Designing a minibinder against a DUF6036 domain-containing protein

A tryptophan marked the binding site on the target, a DUF6036 domain-containing protein from Verrucomicrobiota. It sat in a helical stretch rich in acidic residues, beside a β-strand with an edge open for pairing. Every structure and binding outcome described here came from prediction, and none was measured.

Target sequence: MAHESESEPRTITSRFEKLLVTLARSDVDFCVVGGLAVVLNGYVRVTEDVDILVNPERANLERLLAALRGWGEGWARELTPEDFPVQEGSVRIGEQEFDLDIFVQMRGHTLEGFRPVLRFFESAGARIPYLGPDGLILLKQDSWREKDRRDVQAMREALQAEQGSKQP

Starting minibinder, 74 residues: LNLPPSAPFRYGRITRTYDLRGVRTREDLIEFIEPNLRSVDARRAAGLTDAADALRRWLEENFGPDAVAEAAAR

Predicted structure:
Amino acid sequence: MAHESESEPRTITSRFEKLLVTLARSDVDFCVVGGLAVVLNGYVRVTEDVDILVNPERANLERLLAALRGWGEGWARELTPEDFPVQEGSVRIGEQEFDLDIFVQMRGHTLEGFRPVLRFFESAGARIPYLGPDGLILLKQDSWREKDRRDVQAMREALQAEQGSKQP
Amino acid sequence: LNLPPSAPFRYGRITRTYDLRGVRTREDLIEFIEPNLRSVDARRAAGLTDAADALRRWLEENFGPDAVAEAAAR
């Protein structure tokens, strides 16, 4: 297995991996979205936050919050499953190490709807789900922000390159 | 209703960002407030009294005590 910590994308993602491994080992149903997912798909850029899209089922929210209780200064302890209704919006936990943004629904899309386009990377024996380029384009394609337009361009290029490398 | 498109609730290092774009009538507003009152109750039941009080106050400050009371009565 290649040493993922030595690649430039893995250097950028390494500071977040302990939290993501904890979530995966706790059987939390989630996927990484946002800028970290863009980096995981091969577009190397600075990203400061972790964004996740989660299954809003109560049992999953309980596993999520239990897994987060020991993270950082424990600000997740101020949350209950009732803080995650199925609606547009986010819950951000601003720990000293980094911010975690938690979504249940993004531009009308849910984790369940995105399952066919999830990708996975392995860290410390855990499989970490993240949103593939198709899904990231859907979330970002109408954004006015230049960073999001660059992310969309990079995700389109990644898909095009993958099509060119697939068996004819 | 004359609401902004979104509104943040902040408590300590927690920020909940609410999307208000679909809240156009008083009935929509009451229906928006109802699940947030369940969050107030759940926080209180969990012993998170300061967080519960802060959320209740935020709801009243942003949406009015009458709307919060009406939602609570349902």

The binder laid its second strand along that edge, with backbone hydrogen bonds from T15, T17 and the neighboring loop residue R13 to target R92, S90 and G94, respectively. Its first helix faced target E82 and D83. Each mutant was built on the best design so far. Edited residues are always the binder's, and their contact partners are the target's.

1. F32→L/A51→E changed two peripheral residues: F32 in the first helix grazed target Q87, and A51 in the second grazed E78. The mutant was predicted to bind worse, so the starting design stayed. Neither new side chain held a steady contact. Losing the ring or bringing another acid near E78 may have been responsible.

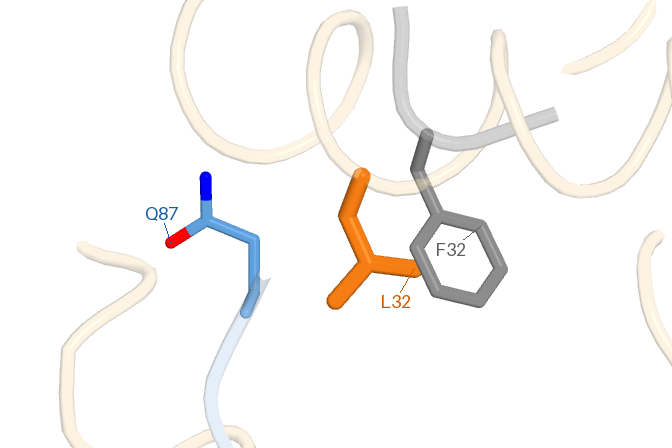
F32→L near target Q87, with the old side chain in gray, the new one in orange and the target in blue. Dashes in these pictures mark polar contacts in a single prediction; some don't hold up in repeat predictions, and the text doesn't count them.

2. R16→L/S39→A replaced two polar partners of target D83. R16, on the second strand, formed a salt bridge with it and lay against V91, while S39, in the first helix, hydrogen-bonded to it and touched E82. The pair came out ahead in the prediction and was carried forward. Both polar links were gone, but L16 still rested on D83 and V91, and A39 on E82. Leucine may have suited the nonpolar V91 better, though either edit could have supplied the gain.

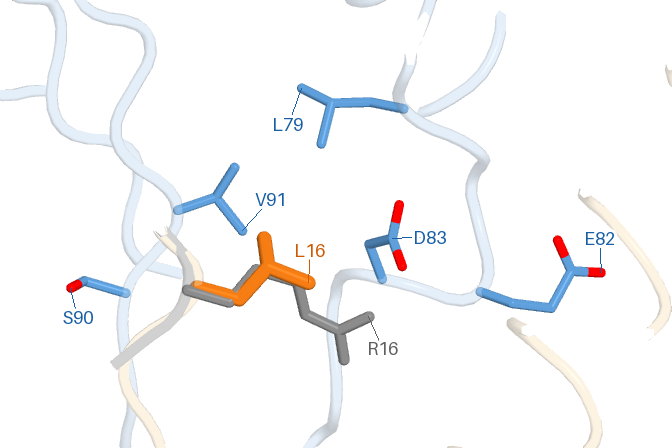
R16→L among target L79, D83 and V91.

3. T17→I/R21→I altered the strand residue paired with target S90 and a loop residue with no lasting contact. The predicted effect was strongly negative, and both edits were dropped. I17 kept the backbone bond and I21 gained no partner, so the contacts did not explain the loss.

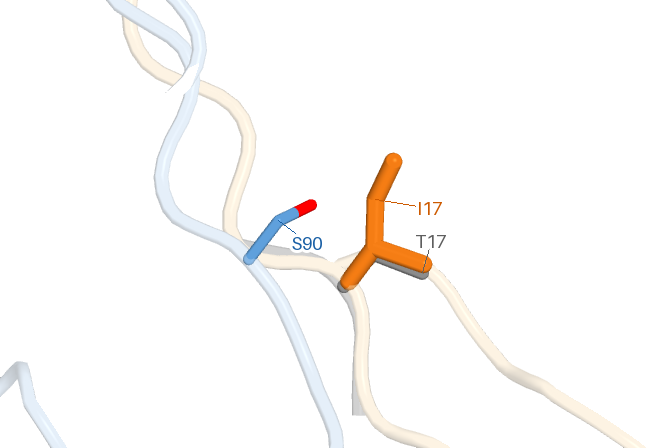
T17→I opposite target S90.

4. P8→V/I14→L combined a first-strand position off the interface with a second-strand residue nestled against target W75, L79 and I93. This mutant was predicted to bind better and became the best design so far. L14 retained those partners and also reached E78, while V8 stayed out of steady contact. Leucine's more distant branch point probably fitted the hydrophobic patch better, although removing a proline could also have helped the first strand.

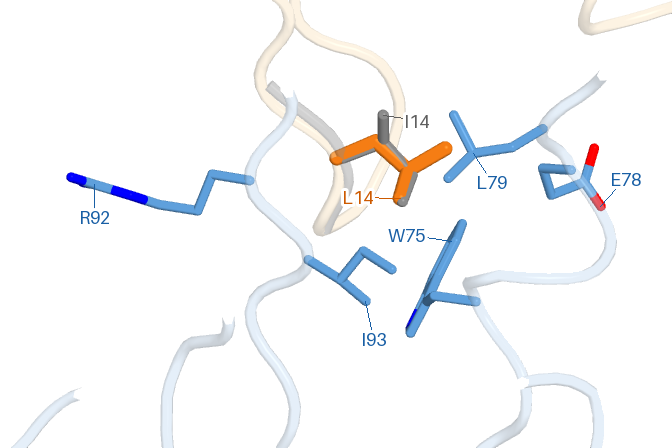
I14→L beside target W75, E78, L79 and I93.

5. In R13→L/T17→S/A51→K, the outgoing arginine had leaned on target W75 and G94 and hydrogen-bonded to the latter. T17 had paired with S90, and A51 had brushed E78. The prediction scored this mutant far below the best design so far. Backbone pairing survived and K51 gained a salt bridge to E78, but the arginine's additional bond to the G94 backbone disappeared, and binder L48 came off E78. Those losses, or giving up a strand-favoring threonine, may have outweighed the new charge pair.

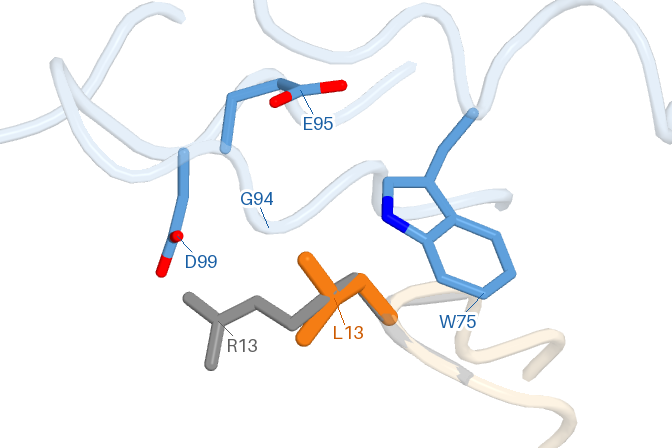
R13→L near target W75, G94 and E95.

6. Y11→E/R38→P replaced a first-strand tyrosine, which by then lay against target W75 and E78, and a first-helix arginine that skimmed E82. The combination was computed to be very unfavorable and was discarded. E11 lost the ring's packing and put a negative charge close to E78, while P38 still skimmed E82. Binder Y18 picked up target P85, apparently too little to offset the lost packing, the repulsion and any helix strain from proline.

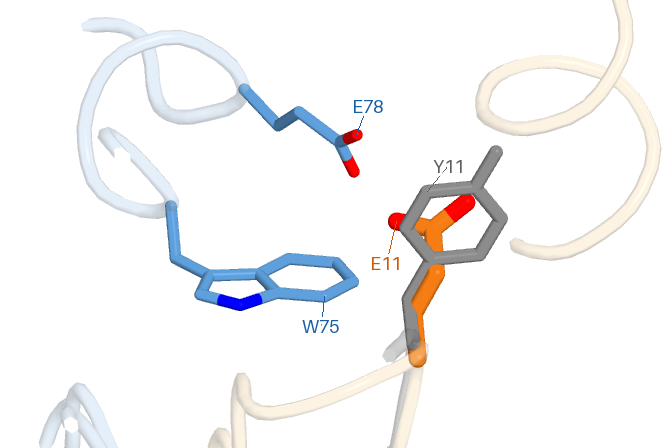
Y11→E next to target W75 and E78.

7. L16→P/A42→V changed the leucine resting on target D83 and V91 and a first-helix alanine touching T80. The mutant came out far behind in the prediction and could not be placed reliably on the target. Proline lacks an amide hydrogen and fits poorly in strands, so it plausibly distorted the pairing strand, though valine may have contributed.

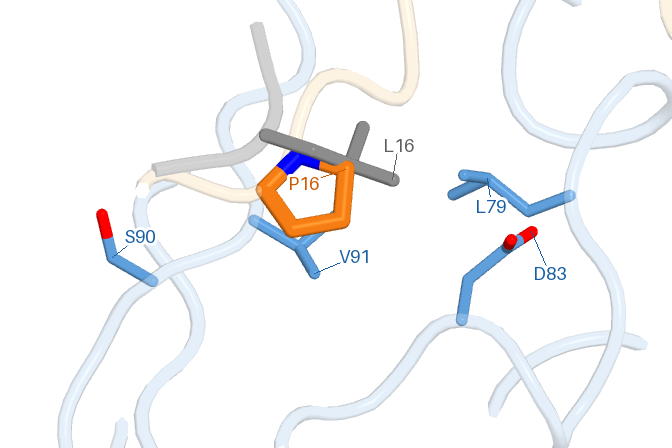
L16→P laid onto the earlier design's pose, with target D83, S90 and V91.

8. E31→R/P35→A/R43→K fell entirely within the first helix. E31 had no regular partner, P35 just reached target E82, and R43 bonded to both the E78 backbone and the D83 carboxylate. The predicted effect was positive, and all three edits were kept. K43 preserved the hydrogen bond and salt bridge, whereas R31 and A35 made no stable contact. Plausible reasons were a more regular helix without proline and a charge better matched to this acidic surface.

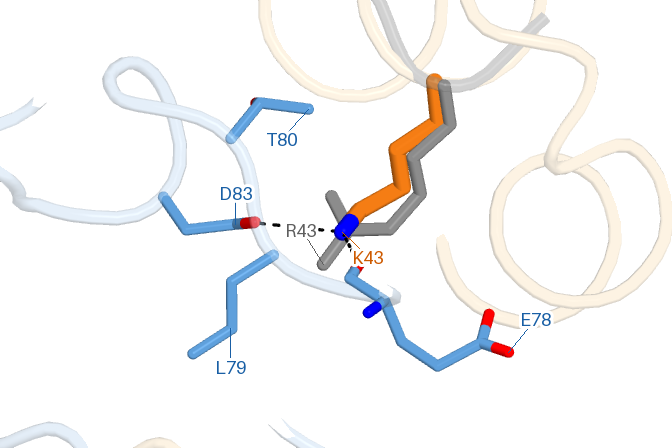
R43→K with target E78, T80 and D83.

9. A39→R/K43→W/L55→Y enlarged the alanine on target E82, the lysine linking E78 and D83, and a second-helix leucine at the fringe of D83. This mutant was predicted to bind much worse and was set aside. No dependable binding geometry emerged, so crowding and loss of the lysine's salt bridge were only suspected causes.

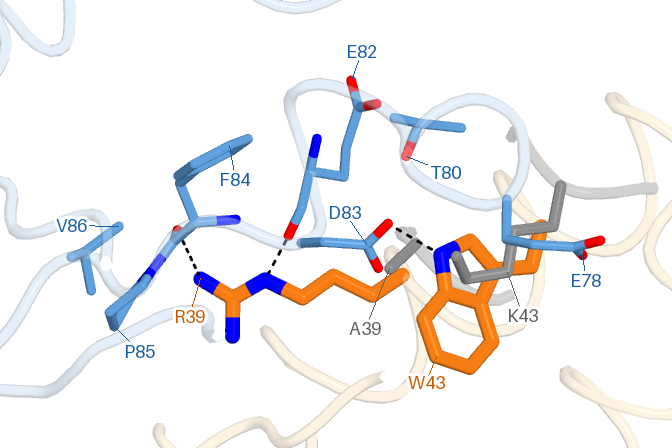
A39→R/K43→W near target E78, T80, E82 and D83.

10. L14→P/A42→V/K43→R altered the leucine on the target's W75 patch, the alanine against T80 and E82, and the lysine bonded to E78 and D83. In the prediction it scored far below the best design so far. V42 kept its partners, but P14 lost I93 and R43 held only D83. Binder Y11 also left W75 and E78, and binder R13 lost its backbone pairing with G94. Since arginine had served at position 43 before, disruption of the strand by proline seemed the likelier cause.

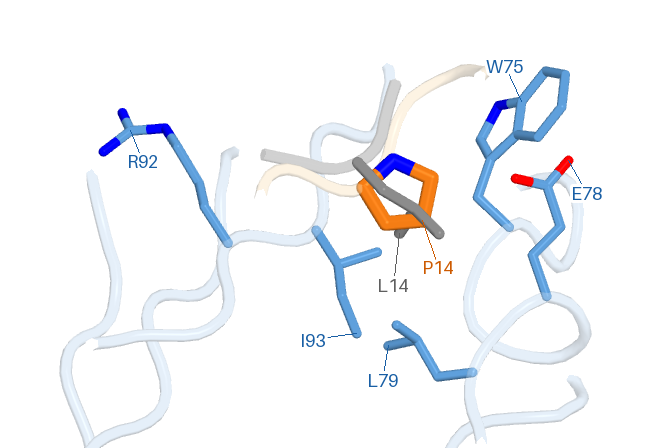
L14→P facing target W75, L79 and I93.

11. T17→E/A39→K put charges on the threonine paired with target S90 and the alanine touching E82. These edits were computed to be unfavorable and were not retained. E17 maintained the backbone bond and K39 reached both E82 and D83, but binder A42 lost T80. The long lysine may have nudged the helix, or glutamate may have suited the strand less well than threonine.

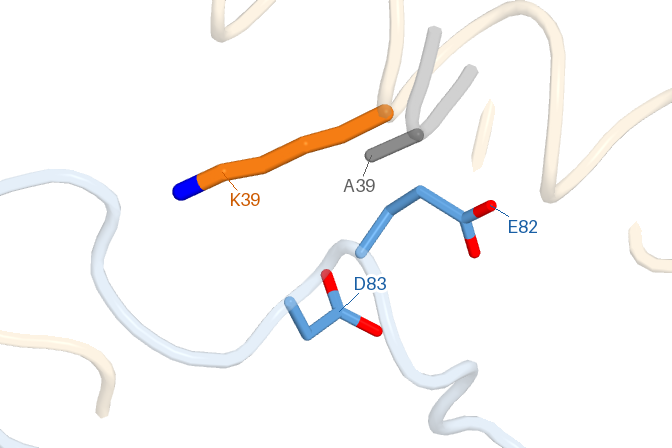
A39→K alongside target E82 and D83.

12. L14→F/L48→M exchanged hydrophobic residues, where L14 had contacted target W75, E78, L79 and I93, and L48 had reached E78 from a loop. The mutant came out far behind in the prediction. M48 added T80, but F14 lost W75 and I93, and binder Y11 slipped off W75 and E78. The rigid ring was probably the wrong shape for the patch.

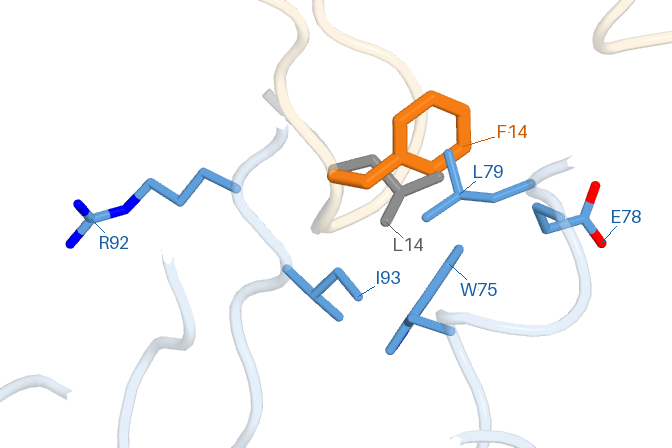
L14→F among target W75, E78, L79 and I93.

13. L14→D/F32→G/A51→V changed the same leucine along with the residues lightly touching target Q87 and E78. The predicted effect was strongly negative, and the binder's position became uncertain. A carboxylate would be costly to bury in a hydrophobic patch, and glycine could also have loosened the first helix.

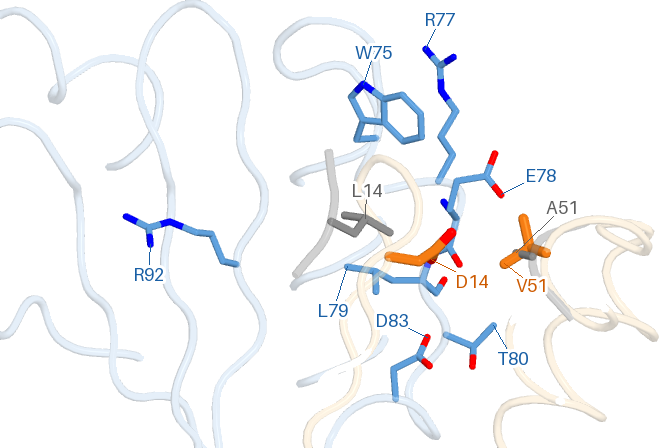
L14→D/A51→V laid onto the earlier design's pose, near target W75, E78 and L79.

14. L14→E/T15→W edited neighbors on the second strand, one seated on the target's W75 patch and the other paired with R92. The mutant was predicted to bind far worse and was dropped. W15 kept the backbone bond and added packing against R92, but E14 touched only L79, and binder Y11 again lost W75 and E78. The extra contact apparently could not compensate for placing a charge on the patch.

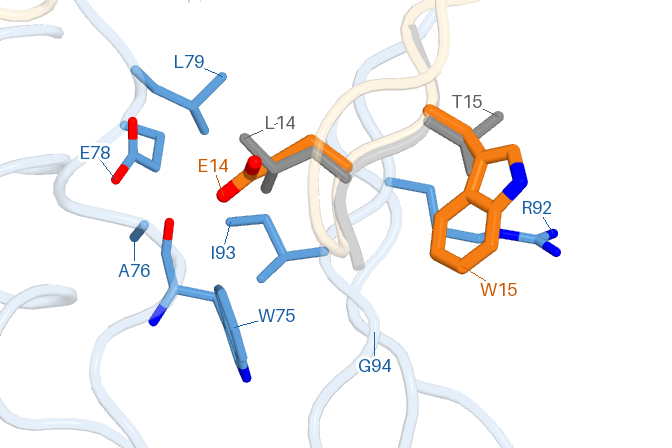
L14→E/T15→W with target W75, L79, R92 and I93.

15. A39→N/L48→W enlarged the alanine on target E82 and the loop leucine on E78. The prediction scored it below the best design so far. N39 gained hydrogen bonds to T80 and D83, and W48 lay against R77 and E78 and bonded to the R77 backbone. However, binder Y11 lost W75 and E78, and binder A42 lost T80, suggesting that the larger side chains made their contacts at the expense of existing packing.

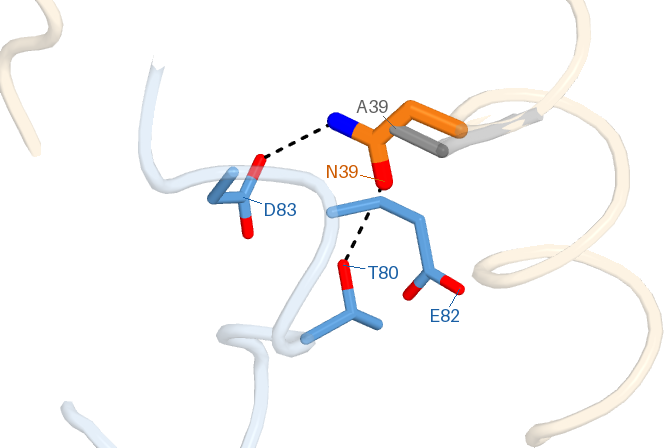
A39→N beside target T80, E82 and D83.

The best design overall was mutant 8, carrying P8→V/I14→L/R16→L/E31→R/P35→A/S39→A/R43→K. It was predicted to bind far better than the starting design, with a confidently modelled interface.

Final sequence: LNLPPSAVFRYGRLTLTYDLRGVRTREDLIRFIEANLRAVDAKRAAGLTDAADALRRWLEENFGPDAVAEAAAR

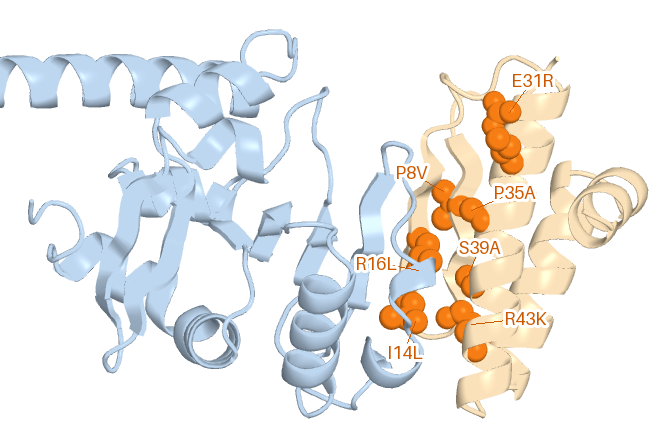
The final complex, with the target in pale blue, the binder in pale orange and the side chains that differ from the start as orange spheres.

The predictions favored a binder strand paired with the target's edge from E88 to G94, through the backbones of binder R13, T15, T17 and D19. They placed leucine at position 14 on target W75, L79 and I93, flanked by binder Y11 and R13, and another leucine at 16 against target V91. Threonine at 17 was never bettered. Facing the target's acidic stretch, they favored small alanines at 39 and 42, a positive residue at 43 reaching D83, and leucine at 48 against E78.

Because edits always came in groups, these preferences remained inferences. The changes to avoid were proline in the pairing strand, an acid or aromatic ring at 14, an acid at 11 and bulk at 39. Mutants that gained polar bonds while giving up existing packing came out behind in the prediction.